# Designing a nanobody against an FMN-binding domain-containing protein

Target, an FMN-binding domain-containing protein from Eubacteriales (possibly a single domain): MSVCLLVALTACGGTSQSKLQDGTYEGQSTPDSRGGYGIVKIEVKDGKIESAEFLQYNADGSLKDESYGKDSGEENYKKAQAALEASKQYAEKLVETQDVEKVDSITGATSSWKAFQEAAKDALAKAKGGK

Starting nanobody: QVQLQESGGGLVQPGGSLRLSCAASGFTLSSYNMNWVRQAPGEGREWVSSIWGGGGSTYYADSVKGRFTIARDNVKNTLYLLMDSLKSDDTAVYYCARTDISISSRRTPKTSWGQGTQVTVSS

The two are predicted to dock like this:
């Protein structure tokens, strides 16, 4: 099924899901089980994702940084920090592939992957002239 | 100026119900993501529930799912938290919060907080 059929009501079948308008866009994930969320910022230039950034926040609006997981014991802290570090690759892979559907989950960073997917798709929807 | 004023807290027995209110002024409540966050004595802040701007999608912490309901009244510009089946673990100060989503160069979301309302669940 072509997405073009779903959108063809106003435009002939030339609608493309990869057609991005130049600009800077931000998207936000839905909250995780503790109310944390992600924000993806993309810059589009010449119809392509020029840069992308993925930042993750606690429910209170503070950035998940080097203190993230510190009060959960040494083993959990190491896992939280490893997950946070691994999740930096998601924005890089988005720029590399130009396709959020080609950004695969990384072992140990699956929750961050879900947040990235949602936030990136939200940003990309805005970049496609969607409001 | 953004203002958030919570009310409706009080003392209630286990299994009881309360409705918290958060009167908002200085902004249109339905244009922002709104949150309830609680803080028990000697503990950090714990997210409880959110309602997103626009379509009003709602989200809940696992500890309150099925017992709490977040709602808003866009005419009164007021956010609500309906709390049922209250447990002693729900004892906390409950805060209403607005999270600003930035599309500009600003990277860190800004959160505006109310003053809080005390909920105490004890027999």
């Amino acid at each position: 099924m072509s997405v073009c059929l779903l959108v063809a009501l106003t435009a002939c079948g030339g609608t493309s899901q990869s057609k991005l308008q130049d600009g800077t866009y931000e998207g936000q994930s839905t909250p995780d089980s503790r109310g944390g969320y992600g924000i993806v910022k993309i810059e589009v230039k010449d119809g392509k994702i020029e840069s992308a950034e993925f930042l993750q926040y606690n429910a209170d609006g503070s950035l998940k940084d080097e203190s993230y997981g510190k009060d959960s014991g040494e083993e959990n802290y190491k896992k939280a920090q490893a997950a946070l570090e691994a999740s930096k690759q998601y924005a890089e892979k988005l720029v590399e592939t130009q396709d959020v559907e080609k950004v695969d989950s990384i072992t140990g960073a699956t929750s961050s992957w879900k947040a990235f997917q949602e936030a990136a798709k939200d940003a990309l929807a805005k970049a496609k002239g969607g409001k | 100026q953004v203002q958030l004023q919570e009310s409706g807290g009080g003392l209630v027995q286990p299994g009881g119900s309360l409705r918290l209110s958060c009167a908002a002024s200085g902004f249109t409540l339905s244009s922002y993501n709104m949150n309830w966050v609680r803080q028990a004595p000697g503990e950090g802040r714990e997210w409880v529930s959110s309602i997103w701007g626009g379509g009003g999608s709602t989200y809940y912490a696992d500890s309150v799912k099925g017992r709490f309901t977040i709602a808003r009244d866009n005419v009164k510009n007021t956010l609500y938290l309906l709390m049922d089946s209250l447990k002693s673990d729900d004892t906390a100060v409950y805060y209403c919060a607005r999270t600003d989503i930035s599309i500009s160069s600003r990277r860190t979301p800004k959160t505006s907080w109310g003053q809080g309302t005390q909920v105490t669940v004890s027999s």

The target site combines strands carrying T24, E26, Q28, Y37, I39, K41 and Y57 with loops that include S29–G35 and A59–G61. Numbering runs sequentially along each chain, without an antibody scheme.

All structures and binding outcomes here are computational estimates, and none has been measured. Each trial makes one substitution in the reference, the best nanobody so far.

## Trial 1

Q: In CDR3, T111 grazes target D60 and G61. What does T111Y do?

A: Computed binding goes down. No reliable pose emerges, perhaps because the ring is too bulky to sit beside this loop.

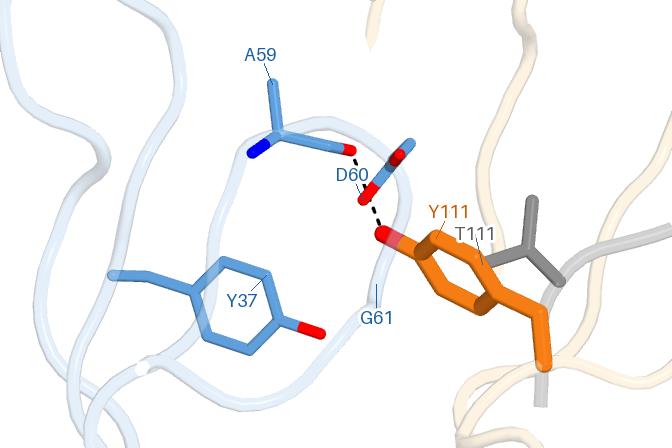
T111Y is shown with the old side chain gray, the new one orange, and target Y37, A59, D60 and G61 blue. These views use one predicted model apiece and draw its polar contacts as dashes; the text counts only contacts that most of the models share.

## Trial 2

Q: S104 in CDR3 makes marginal contact with target E26. How does S104L fare?

A: It outperforms in silico and becomes the reference. Leucine packs against target E26 and K41, probably using their hydrocarbon stems. Binder N33 and S102 also gain hydrogen bonds to target Q28 and E26, respectively.

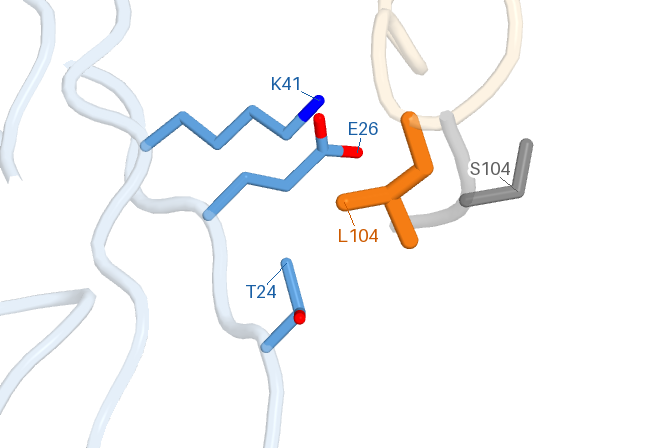
S104L is shown with target T24, E26 and K41.

## Trial 3

Q: T99 in CDR3 only brushes target Y37. What follows from T99W?

A: Predicted affinity is lower. The complex cannot be modelled confidently, and tryptophan may simply lack room here.

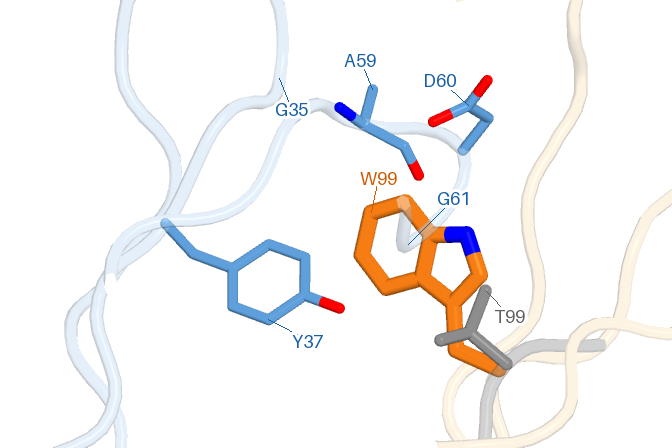
T99W is laid onto the earlier pose, beside target G35, Y37, A59, D60 and G61.

## Trial 4

Q: L104 in CDR3 rests against target E26 and K41. What does L104E do?

A: It is inferior by the score. Glutamate finds no lasting contact, possibly repelled by target E26. Binder I101 moves from target Q28 to I39 and Y57. Binder I103 gains packing against target K41, but both it and binder S102 lose their hydrogen bonds to E26.

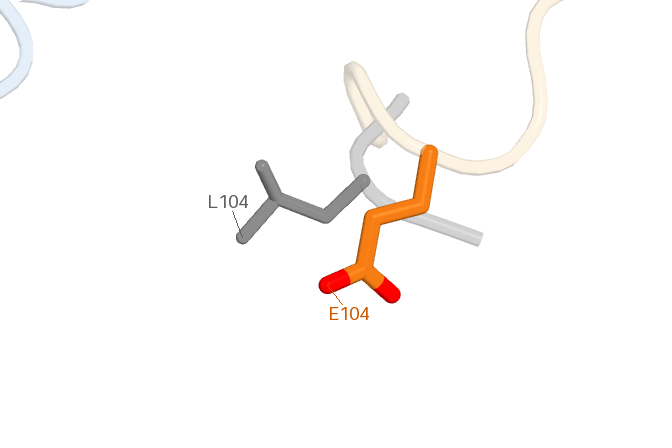
L104E is shown with the old binder laid onto the new pose.

## Trial 5

Q: Y59 in CDR2 lies against target T30 and P31. How does Y59I compare?

A: Computed binding goes down sharply, with no dependable pose. A branched aliphatic chain probably cannot replace a flat ring against this proline-containing loop.

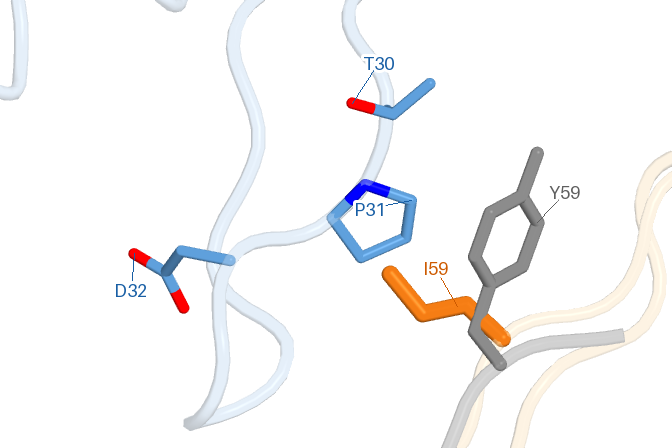
Y59I appears with target T30, P31 and D32.

## Trial 6

Q: I101 in CDR3 packs against target Q28. What happens with I101H?

A: It underperforms in silico. Histidine hydrogen-bonds to target Y37 and contacts Y37 and I39, while binder I103 and P109 reach target T24 and G61. However, target E26 loses its bond to binder S102 and its packing with L104, and binder I103 leaves target I39. These losses may outweigh the gains.

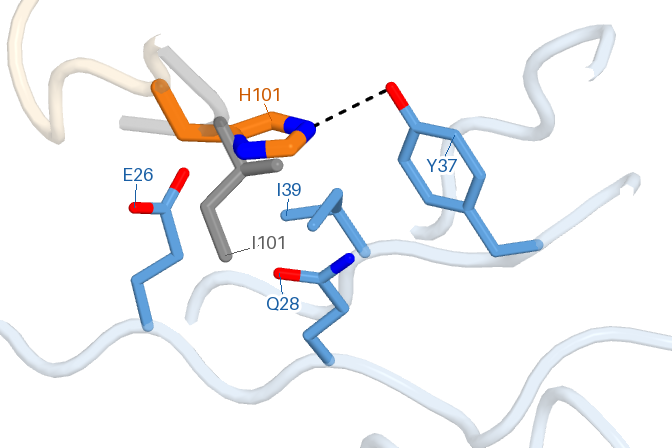
I101H appears with target E26, Q28, Y37 and I39.

## Trial 7

Q: S102 in CDR3 hydrogen-bonds to target E26. What is the effect of S102T?

A: The substitution is predicted to be damaging. Threonine keeps a hydroxyl but holds no steady contact, and binder N33 loses its bond to target Q28. The extra methyl may disturb a closely fitted loop.

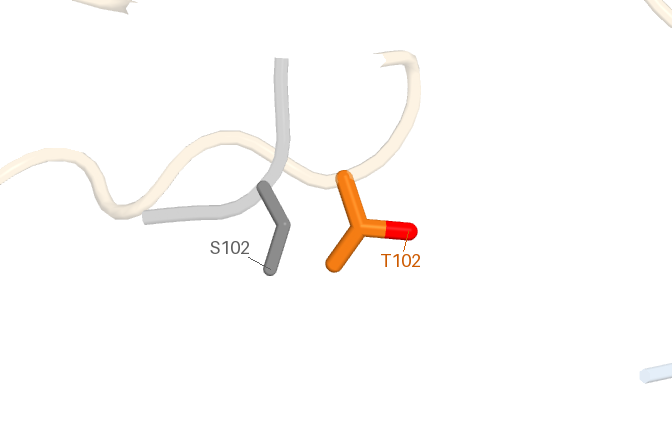
S102T is shown with the old binder superimposed on the new pose.

## Trial 8

Q: The ring of CDR2 residue Y59 meets target T30 and P31. What does Y59F do?

A: Predicted affinity is higher, so F59 joins L104 in the reference. Phenylalanine keeps both contacts, suggesting that the ring matters and the hydroxyl is dispensable. Binder T108 gains packing against target Y57, while binder W52 loses contact with target P31.

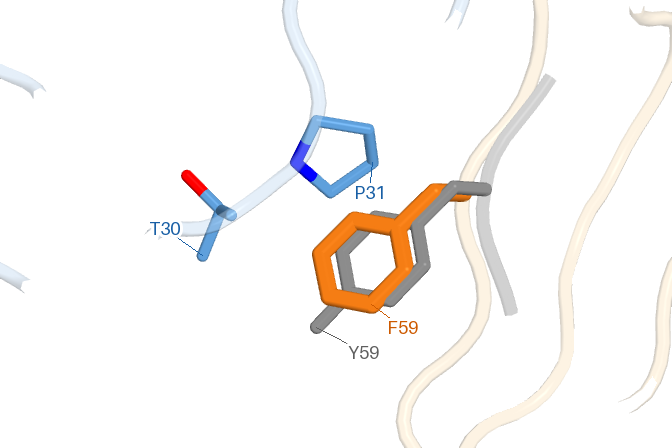
Y59F is shown with target T30 and P31.

## Trial 9

Q: In this reference, CDR3 residue T99 still skims target Y37. How does T99W fare here?

A: It is far inferior by the score, again without a trustworthy pose. Losses in both backgrounds suggest that sparse contact need not mean spare room.

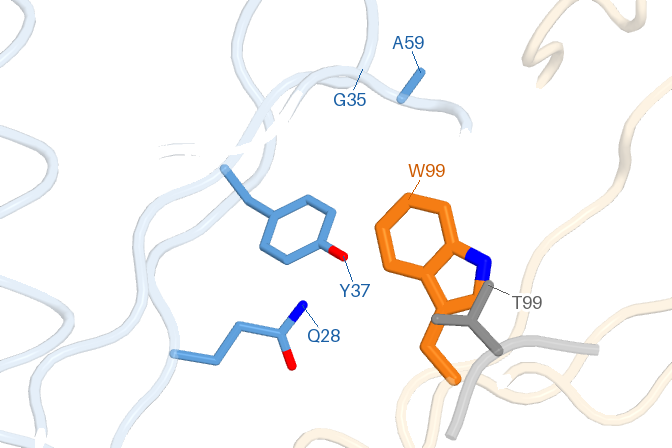
T99W appears with target Q28, G35, Y37 and A59.

## Trial 10

Q: T111 in CDR3 lightly touches target D60. What follows from T111V?

A: Computed binding goes up, and V111 is carried forward. Valine only grazes target D60 and G61, but binder framework residue W113 regains the packing against D60 seen at the start. A nonpolar group of threonine's size may help seat its neighbours where tyrosine cannot.

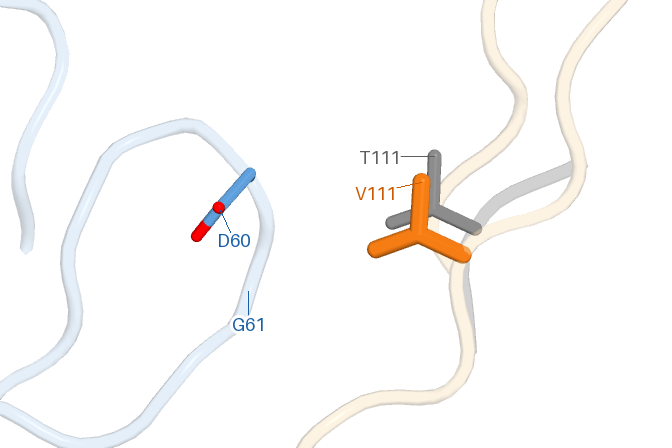
T111V is shown with target D60 and G61.

## Trial 11

Q: CDR3 residue S102 shares a hydrogen bond with target E26. How does S102R compare?

A: Predicted affinity is much lower, and the pose is uncertain. Although arginine's charge complements glutamate, this result and S102T suggest that small size matters more.

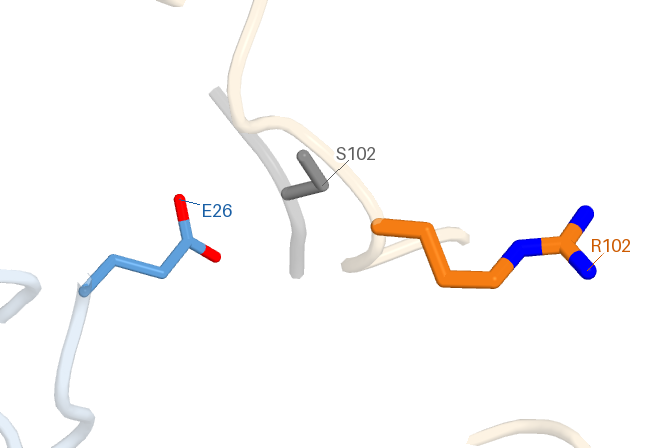
S102R appears beside target E26.

## Trial 12

Q: I103 in CDR3 packs against target I39, and its backbone hydrogen-bonds to target E26. What does I103L do?

A: It underperforms heavily in silico. Leucine keeps both interactions, adding a backbone bond to target K41 and packing against Y57. Binder W52 regains target P31, while binder T108 loses Y57. These contacts do not explain so large a drop.

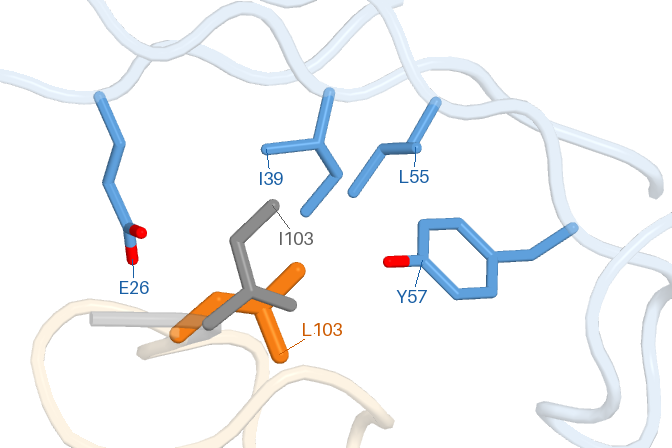
I103L is shown with target E26, I39, L55 and Y57.

## Trial 13

Q: L104 in CDR3 now sits against target T24, E26 and K41. What happens with L104H?

A: It is predicted to be severely damaging, and no convincing pose is found. With serine and glutamate also behind leucine, this patch seems to prefer an aliphatic partner despite its charges.

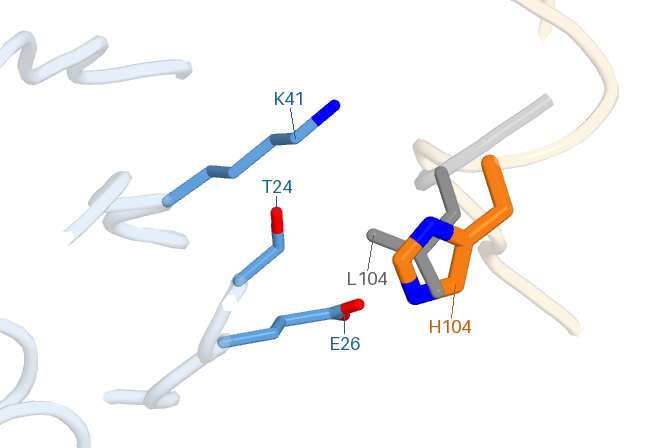
L104H appears with target T24, E26 and K41.

## Trial 14

Q: T108 in CDR3 leans on target Y57. How does T108I fare?

A: Predicted affinity is lower. Isoleucine makes only glancing contact with target Y57, G61 and L63, so the larger group may fit less snugly.

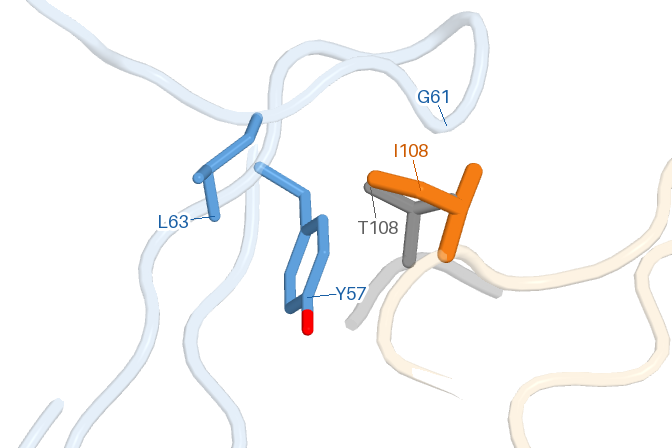
T108I is shown with target Y57, G61 and L63.

## Trial 15

Q: With CDR3 residue T108 packed against target Y57, what does T108M do?

A: Computed binding goes down steeply. Methionine has no persistent partner, and binder N33 loses its bond to target Q28. As with isoleucine, added bulk or the missing hydroxyl could be responsible.

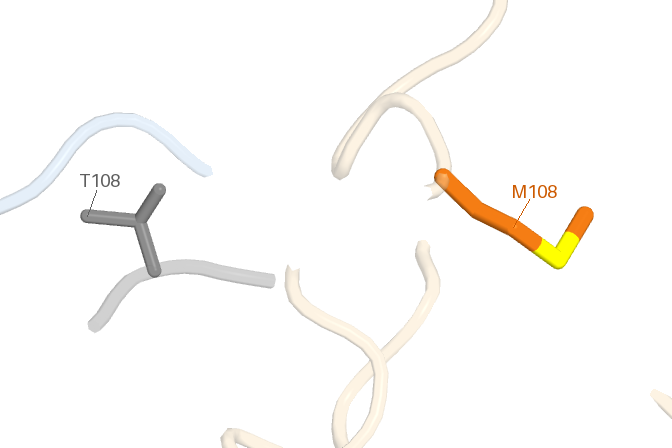
T108M is shown with the old binder laid onto the new pose.

## Trial 16

Q: P109 in CDR3 packs against target Y37 and Y57. What is the effect of P109L?

A: The variant is far inferior by the score. Leucine keeps both tyrosines and adds target I39 and G61, including a backbone-to-backbone hydrogen bond with G61. Yet binder I101, S102 and I103 lose their contacts with target Q28, E26 and I39, respectively. Proline's rigidity probably holds CDR3 in shape.

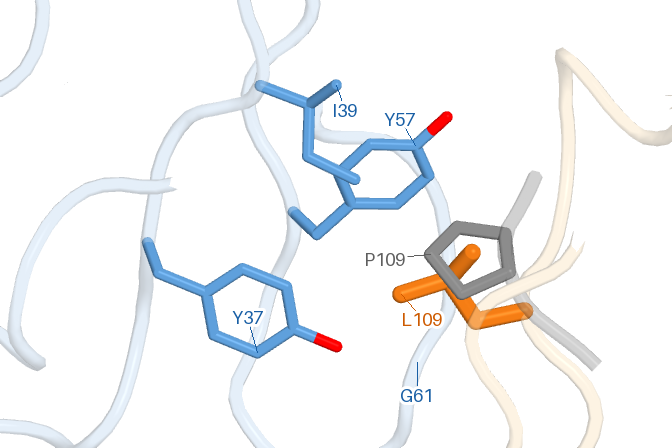
P109L appears with target Y37, I39, Y57 and G61.

## Trial 17

Q: N33 in CDR1 hydrogen-bonds to target Q28. How does N33L compare?

A: Predicted affinity is far lower, with no reliable placement of the binder. Leucine's side chain cannot hydrogen-bond, which may leave the target's amide without a partner.

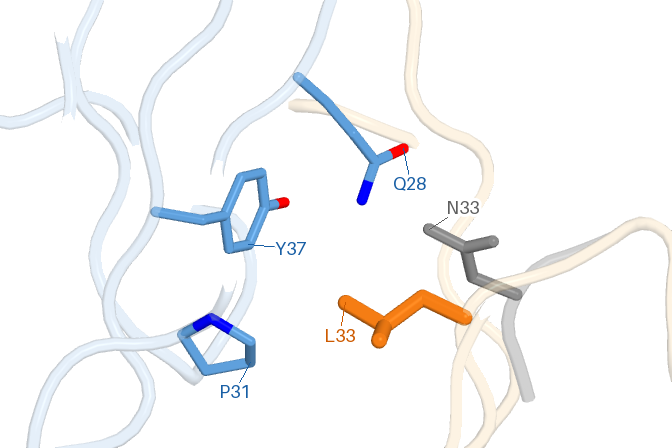
N33L is shown with target Q28, P31 and Y37.

## What this target wants from a binder

The best design carries S104L, Y59F and T111V. It is far superior to the start by the score, and its interface is predicted with moderate confidence.

Final nanobody: QVQLQESGGGLVQPGGSLRLSCAASGFTLSSYNMNWVRQAPGEGREWVSSIWGGGGSTFYADSVKGRFTIARDNVKNTLYLLMDSLKSDDTAVYYCARTDISILSRRTPKVSWGQGTQVTVSS

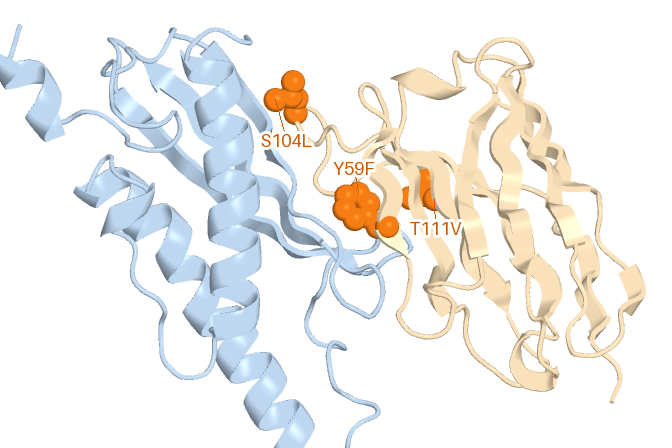
The final complex shows the target pale blue, the binder pale orange, and the side chains changed from the start as orange spheres.

Along the target's strands, the predictions favor a closely fitted CDR3: aliphatic L104 over target T24, E26 and K41, small S102 bonding to target E26, and isoleucines at 101 and 103 against target Q28 and I39. Compact T108 and rigid P109 suit the target's tyrosines, valine suits binder position 111, and CDR1's N33 gives target Q28 a polar partner.

Against the target's loops, the predictions favor an aromatic ring at binder position 59, with phenylalanine the best tried. Binder W47, W52 and W113 also cover these loops, and binder R107 forms a salt bridge with target E53, though no trial varies these four.

The predictions argue against large rings at binder positions 99 and 111, extra bulk at 102 and 108, polar groups at 101 and 104, and leucine at 33, 103 or 109. They tend to favor keeping the network around target E26 and Q28 intact over adding contacts at any one residue.